Shaping a nanobody against PAI 1

A surface that mixes oily methionines with charged side chains poses a chemical problem: a binder must cover the nonpolar parts while leaving nearby charges with water or a polar partner. Here that surface belongs to protease synthase and sporulation negative regulatory protein PAI 1, from Lentisphaerota. All structures and binding effects described here are computed predictions rather than measurements.

The target sequence is: MDIHLRILDKAELALVRRVADIVWPITFQEILSPEQMAYMMEMMYAAEVMEREYDEGVSFCGVFDEEKPIGYLAWGRSDSAPDTAKLHKCYLLPEYQGKGIGSMMLNKAKVYAKEAGFAKLRLNVNRNNAKAIKAYVRNGFQTVETVDRAIGHGFFMNDYVMEAEI

The starting nanobody is: QVQLQESGGGLVQAGGSLRLSCAASGSFSGFQRTDWDRQAPGKQRELVATIFISGLTYYADSVKGRFTISRDNAKNTVYLQMNSLKPEDTAVYYCNALNFYGGSDLYHYWGQGTQVTVSS

Here is the predicted structure of the unmutated complex.
């Protein structure tokens, strides 16, 4: 097992969608309906959406075991707080979880954000995603807000906003 | 820089059909999602139909099976085909376009609206 992270270029963003197609059903199968999952995948993982985010300054990283993509993260500025970066995406294949790789990914995101001049790293996490919340707490994140956001057609994002100093 | 213009509204008998058009100046290909909303007098605006840039569509229950949203990328135009119209469909119909950034609405553009009146 030879785990490494690297920054993806725009042509490589399809890799993020391929991993997300595997990890999202497993992660959210007891939290979100299949219809809401498909809706949110369009919002956040459509090729054109990620390409626009890339052009707006979002940094995408792949996580690899040798040549196999096993995870990804994405981070960028927070529009609501100039000293705060936002971790938009942070996912790892289930068979690679529980091995310290997730903590390594979060630490890398903190380092990237700090090197870019940010003082804090913020994220949203579904309130029913207990496993992810525990991982974030272990990695220095605290809940700073609870939000319910309508995204149309009766669907909601029901999140904690969590934040870490970096 | 994106301007949206609706057309195709008018007066129609119950059971009839209309096709609304939403033409954009500028580029719709940069928008993740295009919606049709409607607002009847004295009521709140209602989301009626959505088309994502991928072509995936969603509809309000009140119009499902009767309305169809579509996109013609060559004409930079989104359509709403409205069949089996009912007096309850009477409203001003607005197209709007939006992009998401990290799950946020960063760019939201509205048209001026087109009146649809369905007589009983």
């Amino acid at each position: 097992m030879d785990i490494h992270l690297r920054i993806l270029d725009k042509a490589e963003l399809a890799l993020v969608r391929r991993v997300a197609d595997i990890v999202w059903p497993i992660t959210f199968q007891e939290i979100l309906s299949p219809e809401q999952m498909a809706y949110m995948m369009e919002m956040m993982y459509a090729a054109e959406v990620m390409e626009r985010e890339y052009d707006e300054g979002v940094s995408f990283c792949g996580v690899f075991d040798e040549e196999k993509p096993i995870g990804y993260l994405a981070w960028g500025r927070s529009d609501s707080a100039p000293d705060t970066a936002k971790l938009h995406k942070c996912y790892l294949l289930p068979e690679y979880q529980g091995k310290g790789i997730g903590s390594m990914m979060l630490n890398k995101a903190k380092v990237y954000a700090k090197e870019a001049g940010f003082a804090k790293l913020r994220l949203n996490v579904n309130r029913n995603n207990a496993k992810a919340i525990k991982a974030y707490v272990r990695n220095g994140f605290q809940t700073v807000e609870t939000v319910d956001r309508a995204i149309g057609h009766g669907f909601f994002m029901n999140d904690y906003v969590m934040e870490a100093e970096i | 820089q994106v301007q949206l213009q609706e057309s195709g509204g008018g007066l129609v008998q119950a059971g009839g059909s209309l096709r609304l058009s939403c033409a954009a100046s500028g580029s719709f290909s940069g928008f993740q999602r295009t919606d049709w909303d409607r607002q009847a007098p004295g009521k709140q605006r209602e989301l009626v139909a959505t088309i994502f840039i991928s072509g995936l569509t969603y509809y309000a229950d009140s119009v499902k099976g009767r309305f169809t949203i579509s996109r013609d990328n060559a004409k930079n135009t989104v359509y709403l085909q409205m069949n089996s119209l009912k007096p309850e469909d009477t409203a001003v119909y607005y197209c709007n376009a939006l992009n998401f950034y990290g799950g946020s609405d960063l760019y939201h553009y509205w048209g001026q609206g087109t009146q649809v009146t369905v007589s009983s």

Numbering runs sequentially along each chain, not by an antibody scheme. Initially, the binder's CDR1 loop meets target residues including Y39, V49 and R52, CDR2 lies against E42, M43 and H153, and CDR3 reaches E53, V58 and H88.

What does S54->E in CDR2 do to the starting design? It is expected to reduce affinity sharply. The binder's serine hydrogen-bonds to target E42, whereas with glutamate the complex cannot be modelled reliably. Placing one negative charge beside another is a plausible cause. Serine stays.

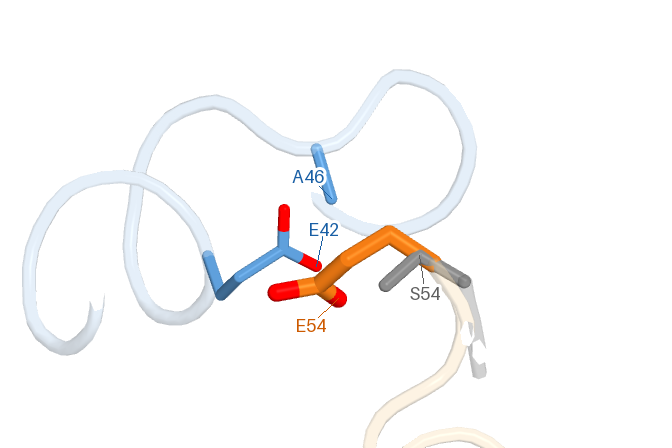
S54->E is overlaid on the earlier pose near target E42 and A46, with the old side chain gray, the new one orange and target residues blue. Each close-up shows one of several predicted models, with close polar atoms joined by dashes; the text counts only contacts that most of the models share.

How does R33->Y in CDR1 fare? This too is expected to reduce affinity greatly. Arginine hydrogen-bonds to target Y39 and the backbone of I151, but the tyrosine design has no dependable placement. A rigid ring may fit poorly here, though no new contacts are available to confirm that. The change is dropped.

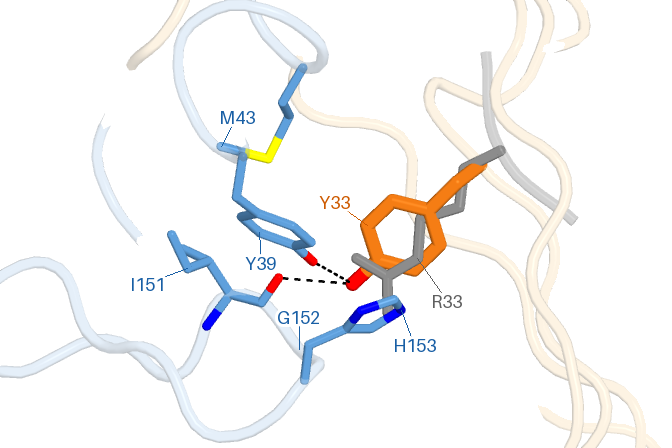
R33->Y is shown with target Y39, M43, I151 and H153.

What follows from Y58->Q in CDR2? The change is expected to reduce affinity. Tyrosine rests against target Y39, H153 and F155 and hydrogen-bonds to the Y39 backbone, while glutamine only grazes H153. The binder shifts, gaining some contacts but losing hydrogen bonds to target I151 and H153, which suggests that the ring helps seat it. The starting design remains the best design so far.

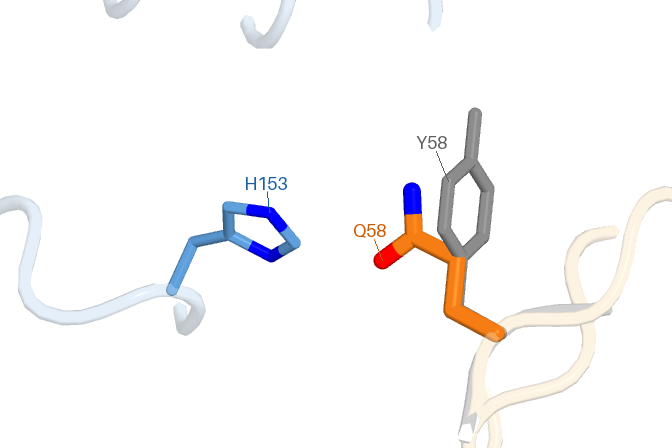
Y58->Q appears beside target H153, with the old binder overlaid on the new pose.

What happens with R33->S in CDR1? It is expected to enhance affinity. Serine gives up both of arginine's hydrogen bonds and sits against target M43. Some contacts elsewhere disappear, but binder Q32 now bonds to the M43 backbone, and binder F100 reaches target M44 and M157. A small residue probably lets its neighbours settle onto the methionines, which would also fit the tyrosine result. S33 is carried forward.

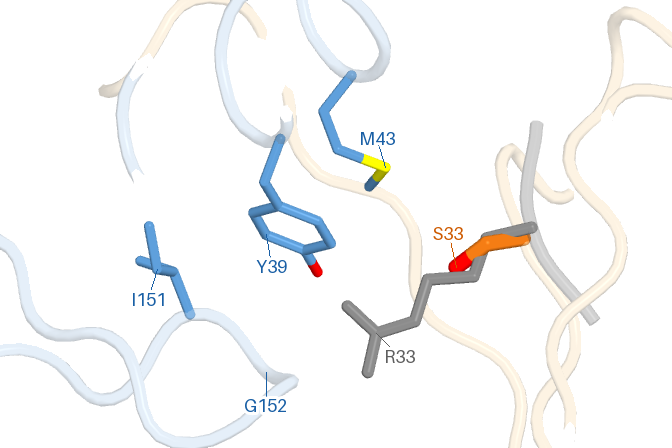
R33->S is shown among target Y39, M43, I151 and G152.

What is the effect of Q32->N next door? This change is expected to enhance affinity greatly. Asparagine keeps glutamine's packing and backbone hydrogen bond with target M43, while trading contact with V49 and R52 for a hydrogen bond to R52. The backbone of binder G102 also gains a bond to target K89. One carbon shorter, the amide seems better placed to bridge two partners. N32 joins S33 in the best design so far.

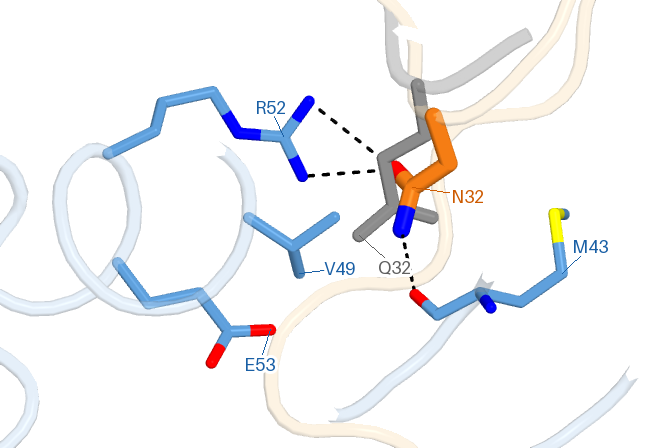
Q32->N is drawn with target M43, V49, R52 and E53.

How does F100->W in CDR3 compare? Affinity is expected to stay about the same. Phenylalanine already lies against target M43, M44, I151 and M157, and tryptophan adds M40. Binder L106 gains contact with target R149, but the bond to target K89 is lost, so the effects may cancel. The change is not adopted.

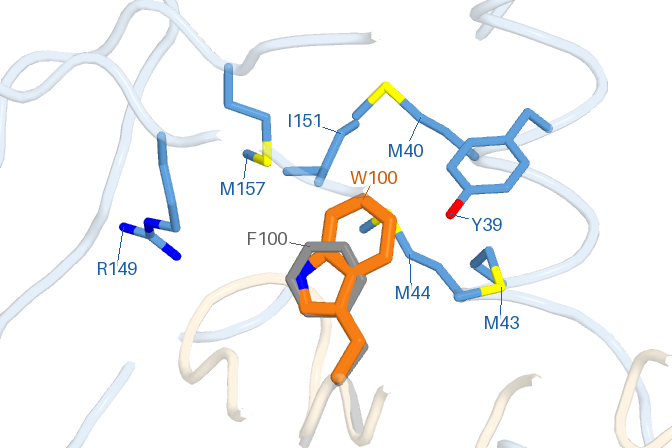
F100->W appears among target M40, M43, M44, I151 and M157.

What comes of F31->Y + I53->M + L56->P + F100->N, spanning all three loops? Together they are expected to reduce affinity substantially. Binder position 31 still only brushes target R52, M53 adds target V49 to its E48 contact, and P56 meets target E42 as leucine does. Binder N100 hardly reaches the methionines, and binder S29 loses a hydrogen bond to target E56. Taking the ring off the nonpolar patch is the likeliest cause, although no change is tested alone. All four are discarded.

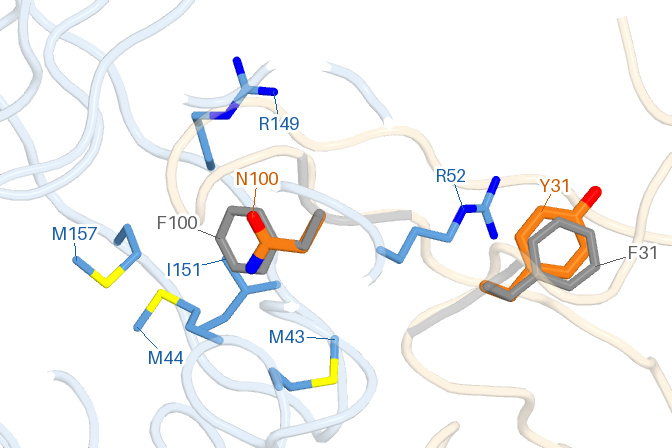
F100->N + F31->Y are shown with target M43, M44, R52, I151 and M157.

What comes of I53->L + N99->R + F100->W + L106->V, in CDR2 and CDR3? This set is expected to enhance affinity. Binder L53, W100 and V106 extend their positions' packing to target V49, M40 and R149, respectively. At binder position 99, a hydrogen bond to target R52 gives way to a salt bridge with E56, despite bringing a positive charge near R52. The W100 backbone now bonds to R52, and binder H108 to the target A150 backbone, while some other hydrogen bonds vanish. No single change can take the credit, and all four are carried forward.

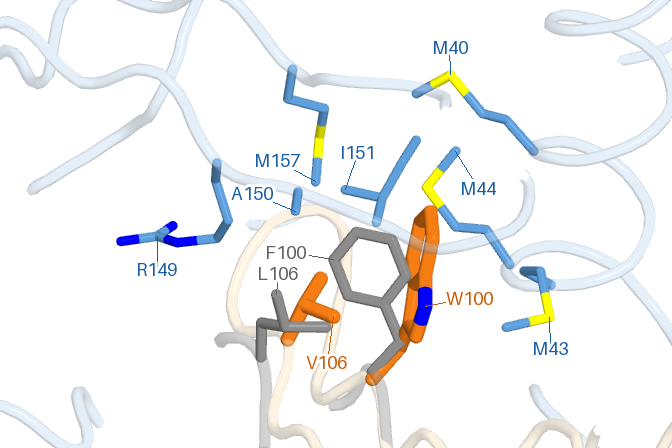
F100->W + L106->V are drawn with target M40, M43, M44, R149 and I151.

How does this new design respond to F52->N in CDR2? The change is expected to reduce affinity. Phenylalanine spans target Y39, E42 and M43, whereas asparagine reaches only M43. Binder L56 and Y58 also lose their packing, and gains elsewhere apparently cannot replace a broad aromatic face. Phenylalanine is retained.

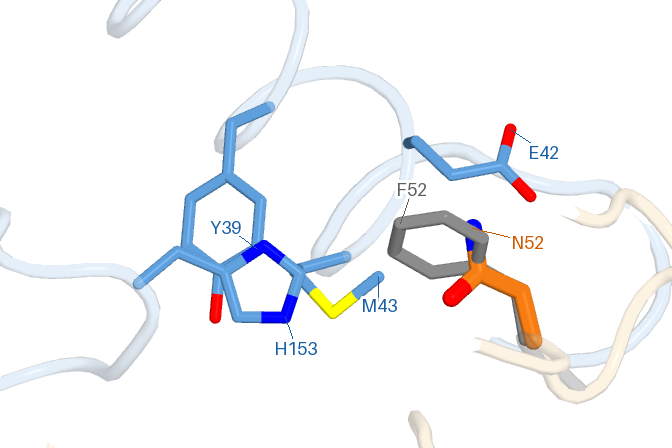
F52->N is shown beside target Y39, E42, M43 and H153.

What if W100->F restores the original CDR3 residue? Affinity is expected to be essentially unchanged. The smaller ring leaves target M40 and M157 but still covers M43, M44 and I151, and its backbone still bonds to R52. Hydrogen bonds to target E56 and K89 return as one to K86 goes. Either ring appears adequate, and the best design so far keeps tryptophan.

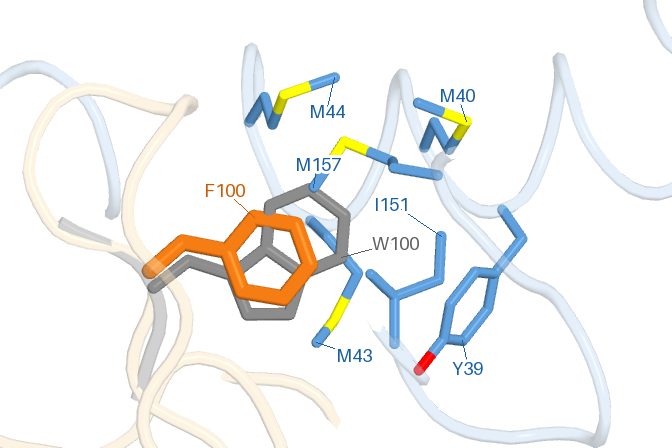
W100->F appears with target M40, M43, M44, I151 and M157.

What do L98->R + R99->T + D105->T + V106->I do within CDR3? The combination is expected to reduce affinity. Binder position 98 swaps packing against target M43 and I151 for hydrogen bonds to Y39 and the I151 backbone. The threonines forfeit salt bridges to target E56 and K86, while isoleucine keeps valine's contacts. Binder N32 and S33 also lose their packing against target M43. Lost charge pairs and poorer nonpolar coverage may both contribute, and the set is left behind.

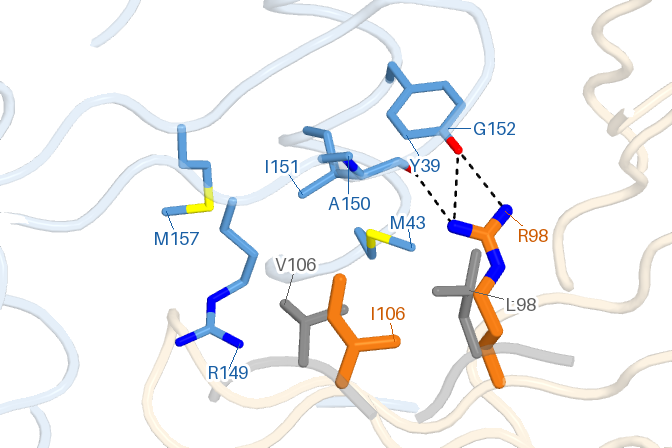
L98->R + V106->I are shown with target Y39, M43, R149 and I151.

Where does Y58->F in CDR2 lead? It is expected to leave affinity much as it is. In the best design so far, tyrosine simply leans on target H153, and phenylalanine does likewise. Taken with the glutamine result, this suggests that the ring matters more than its hydroxyl. Tyrosine stays.

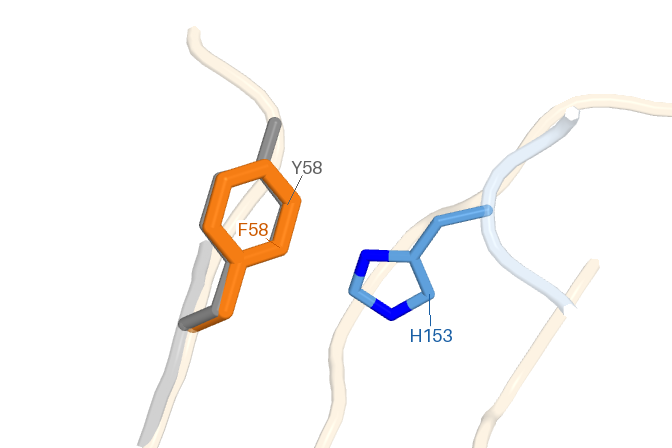
Y58->F is drawn next to target H153.

What is the result of S54->L in CDR2? It is expected to reduce affinity severely. Leucine touches target A46 and E48 but cannot supply serine's hydrogen bond to E42, and binder L56 and Y58 lose their packing. As with glutamate, the likely problem is a larger side chain replacing a small hydrogen-bond donor. The change is rejected.

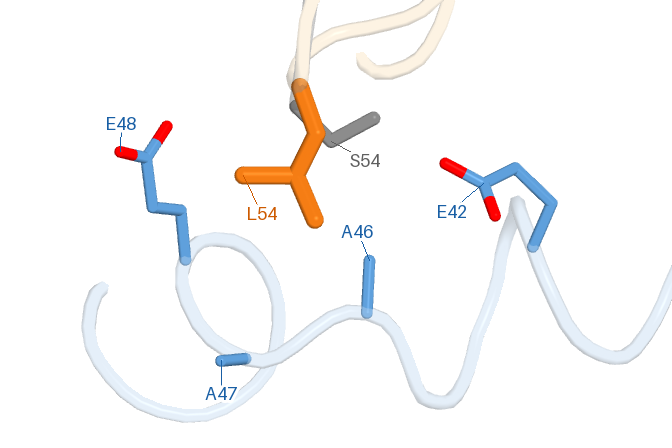
S54->L appears near target E42, A46, A47 and E48.

How does F52->W in CDR2 fare? No appreciable shift in affinity is expected. Tryptophan keeps contact with target Y39 and E42 and exchanges M43 for H153, which binder Y58 releases. Unlike asparagine, either aromatic residue seems broad enough for this surface. F52 remains.

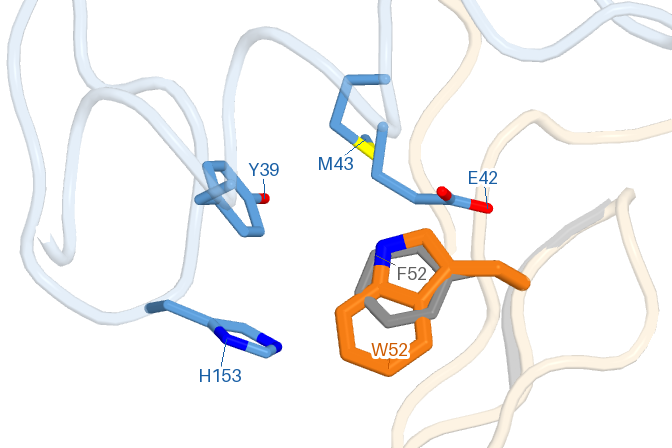
F52->W is shown with target Y39, E42, M43 and H153.

What does G30->E in CDR1 do? Affinity is expected to hold roughly steady. Both residues hydrogen-bond to target R52 through their backbone, and glutamate forms no salt bridge with it, which may explain why the added charge brings no benefit. Glycine is kept.

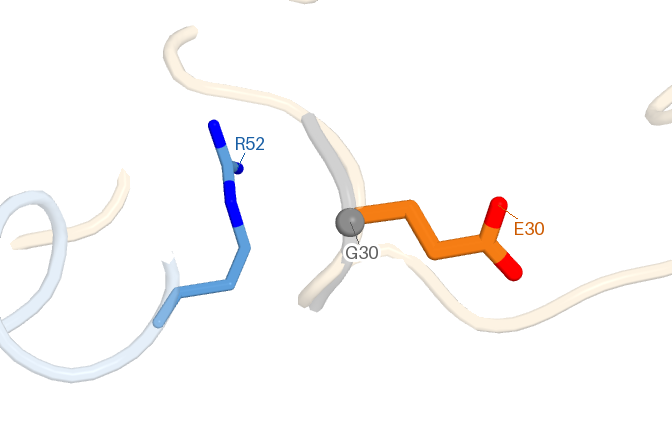
G30->E is drawn beside target R52.

The best design overall carries Q32->N + R33->S + I53->L + N99->R + F100->W + L106->V. Together these changes are expected to enhance affinity greatly over the start, and the interface is modelled with confidence.

Its sequence is: QVQLQESGGGLVQAGGSLRLSCAASGSFSGFNSTDWDRQAPGKQRELVATIFLSGLTYYADSVKGRFTISRDNAKNTVYLQMNSLKPEDTAVYYCNALRWYGGSDVYHYWGQGTQVTVSS

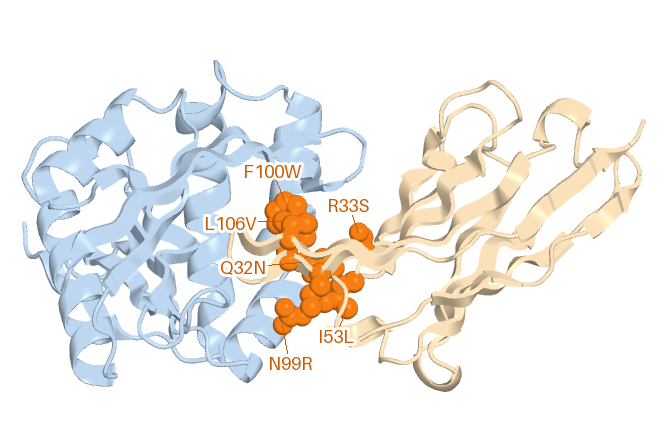
The whole final complex shows the target in pale blue and the binder in pale orange, with side chains that differ from the start as orange spheres.

Against this target, the predictions favor aromatic cover for nonpolar surfaces, bordered by short polar side chains. Binder position 100 suits phenylalanine or tryptophan over the target's methionines, as does position 52 against target Y39 and E42. Binder position 58 suits tyrosine or phenylalanine against target H153. Among the small residues, the predictions favor binder N32 bridging the target M43 backbone and R52, binder S33 beside target M43, and binder S54 bonding to target E42. Binder L53, L98 and V106, and the salt bridges from binder R99 and D105, also belong to the favored interface, though their support comes only from combined changes.

The predictions disfavor arginine and especially tyrosine at binder position 33, glutamate or leucine at 54, and polar amides in place of the rings at 52, 58 and probably 100.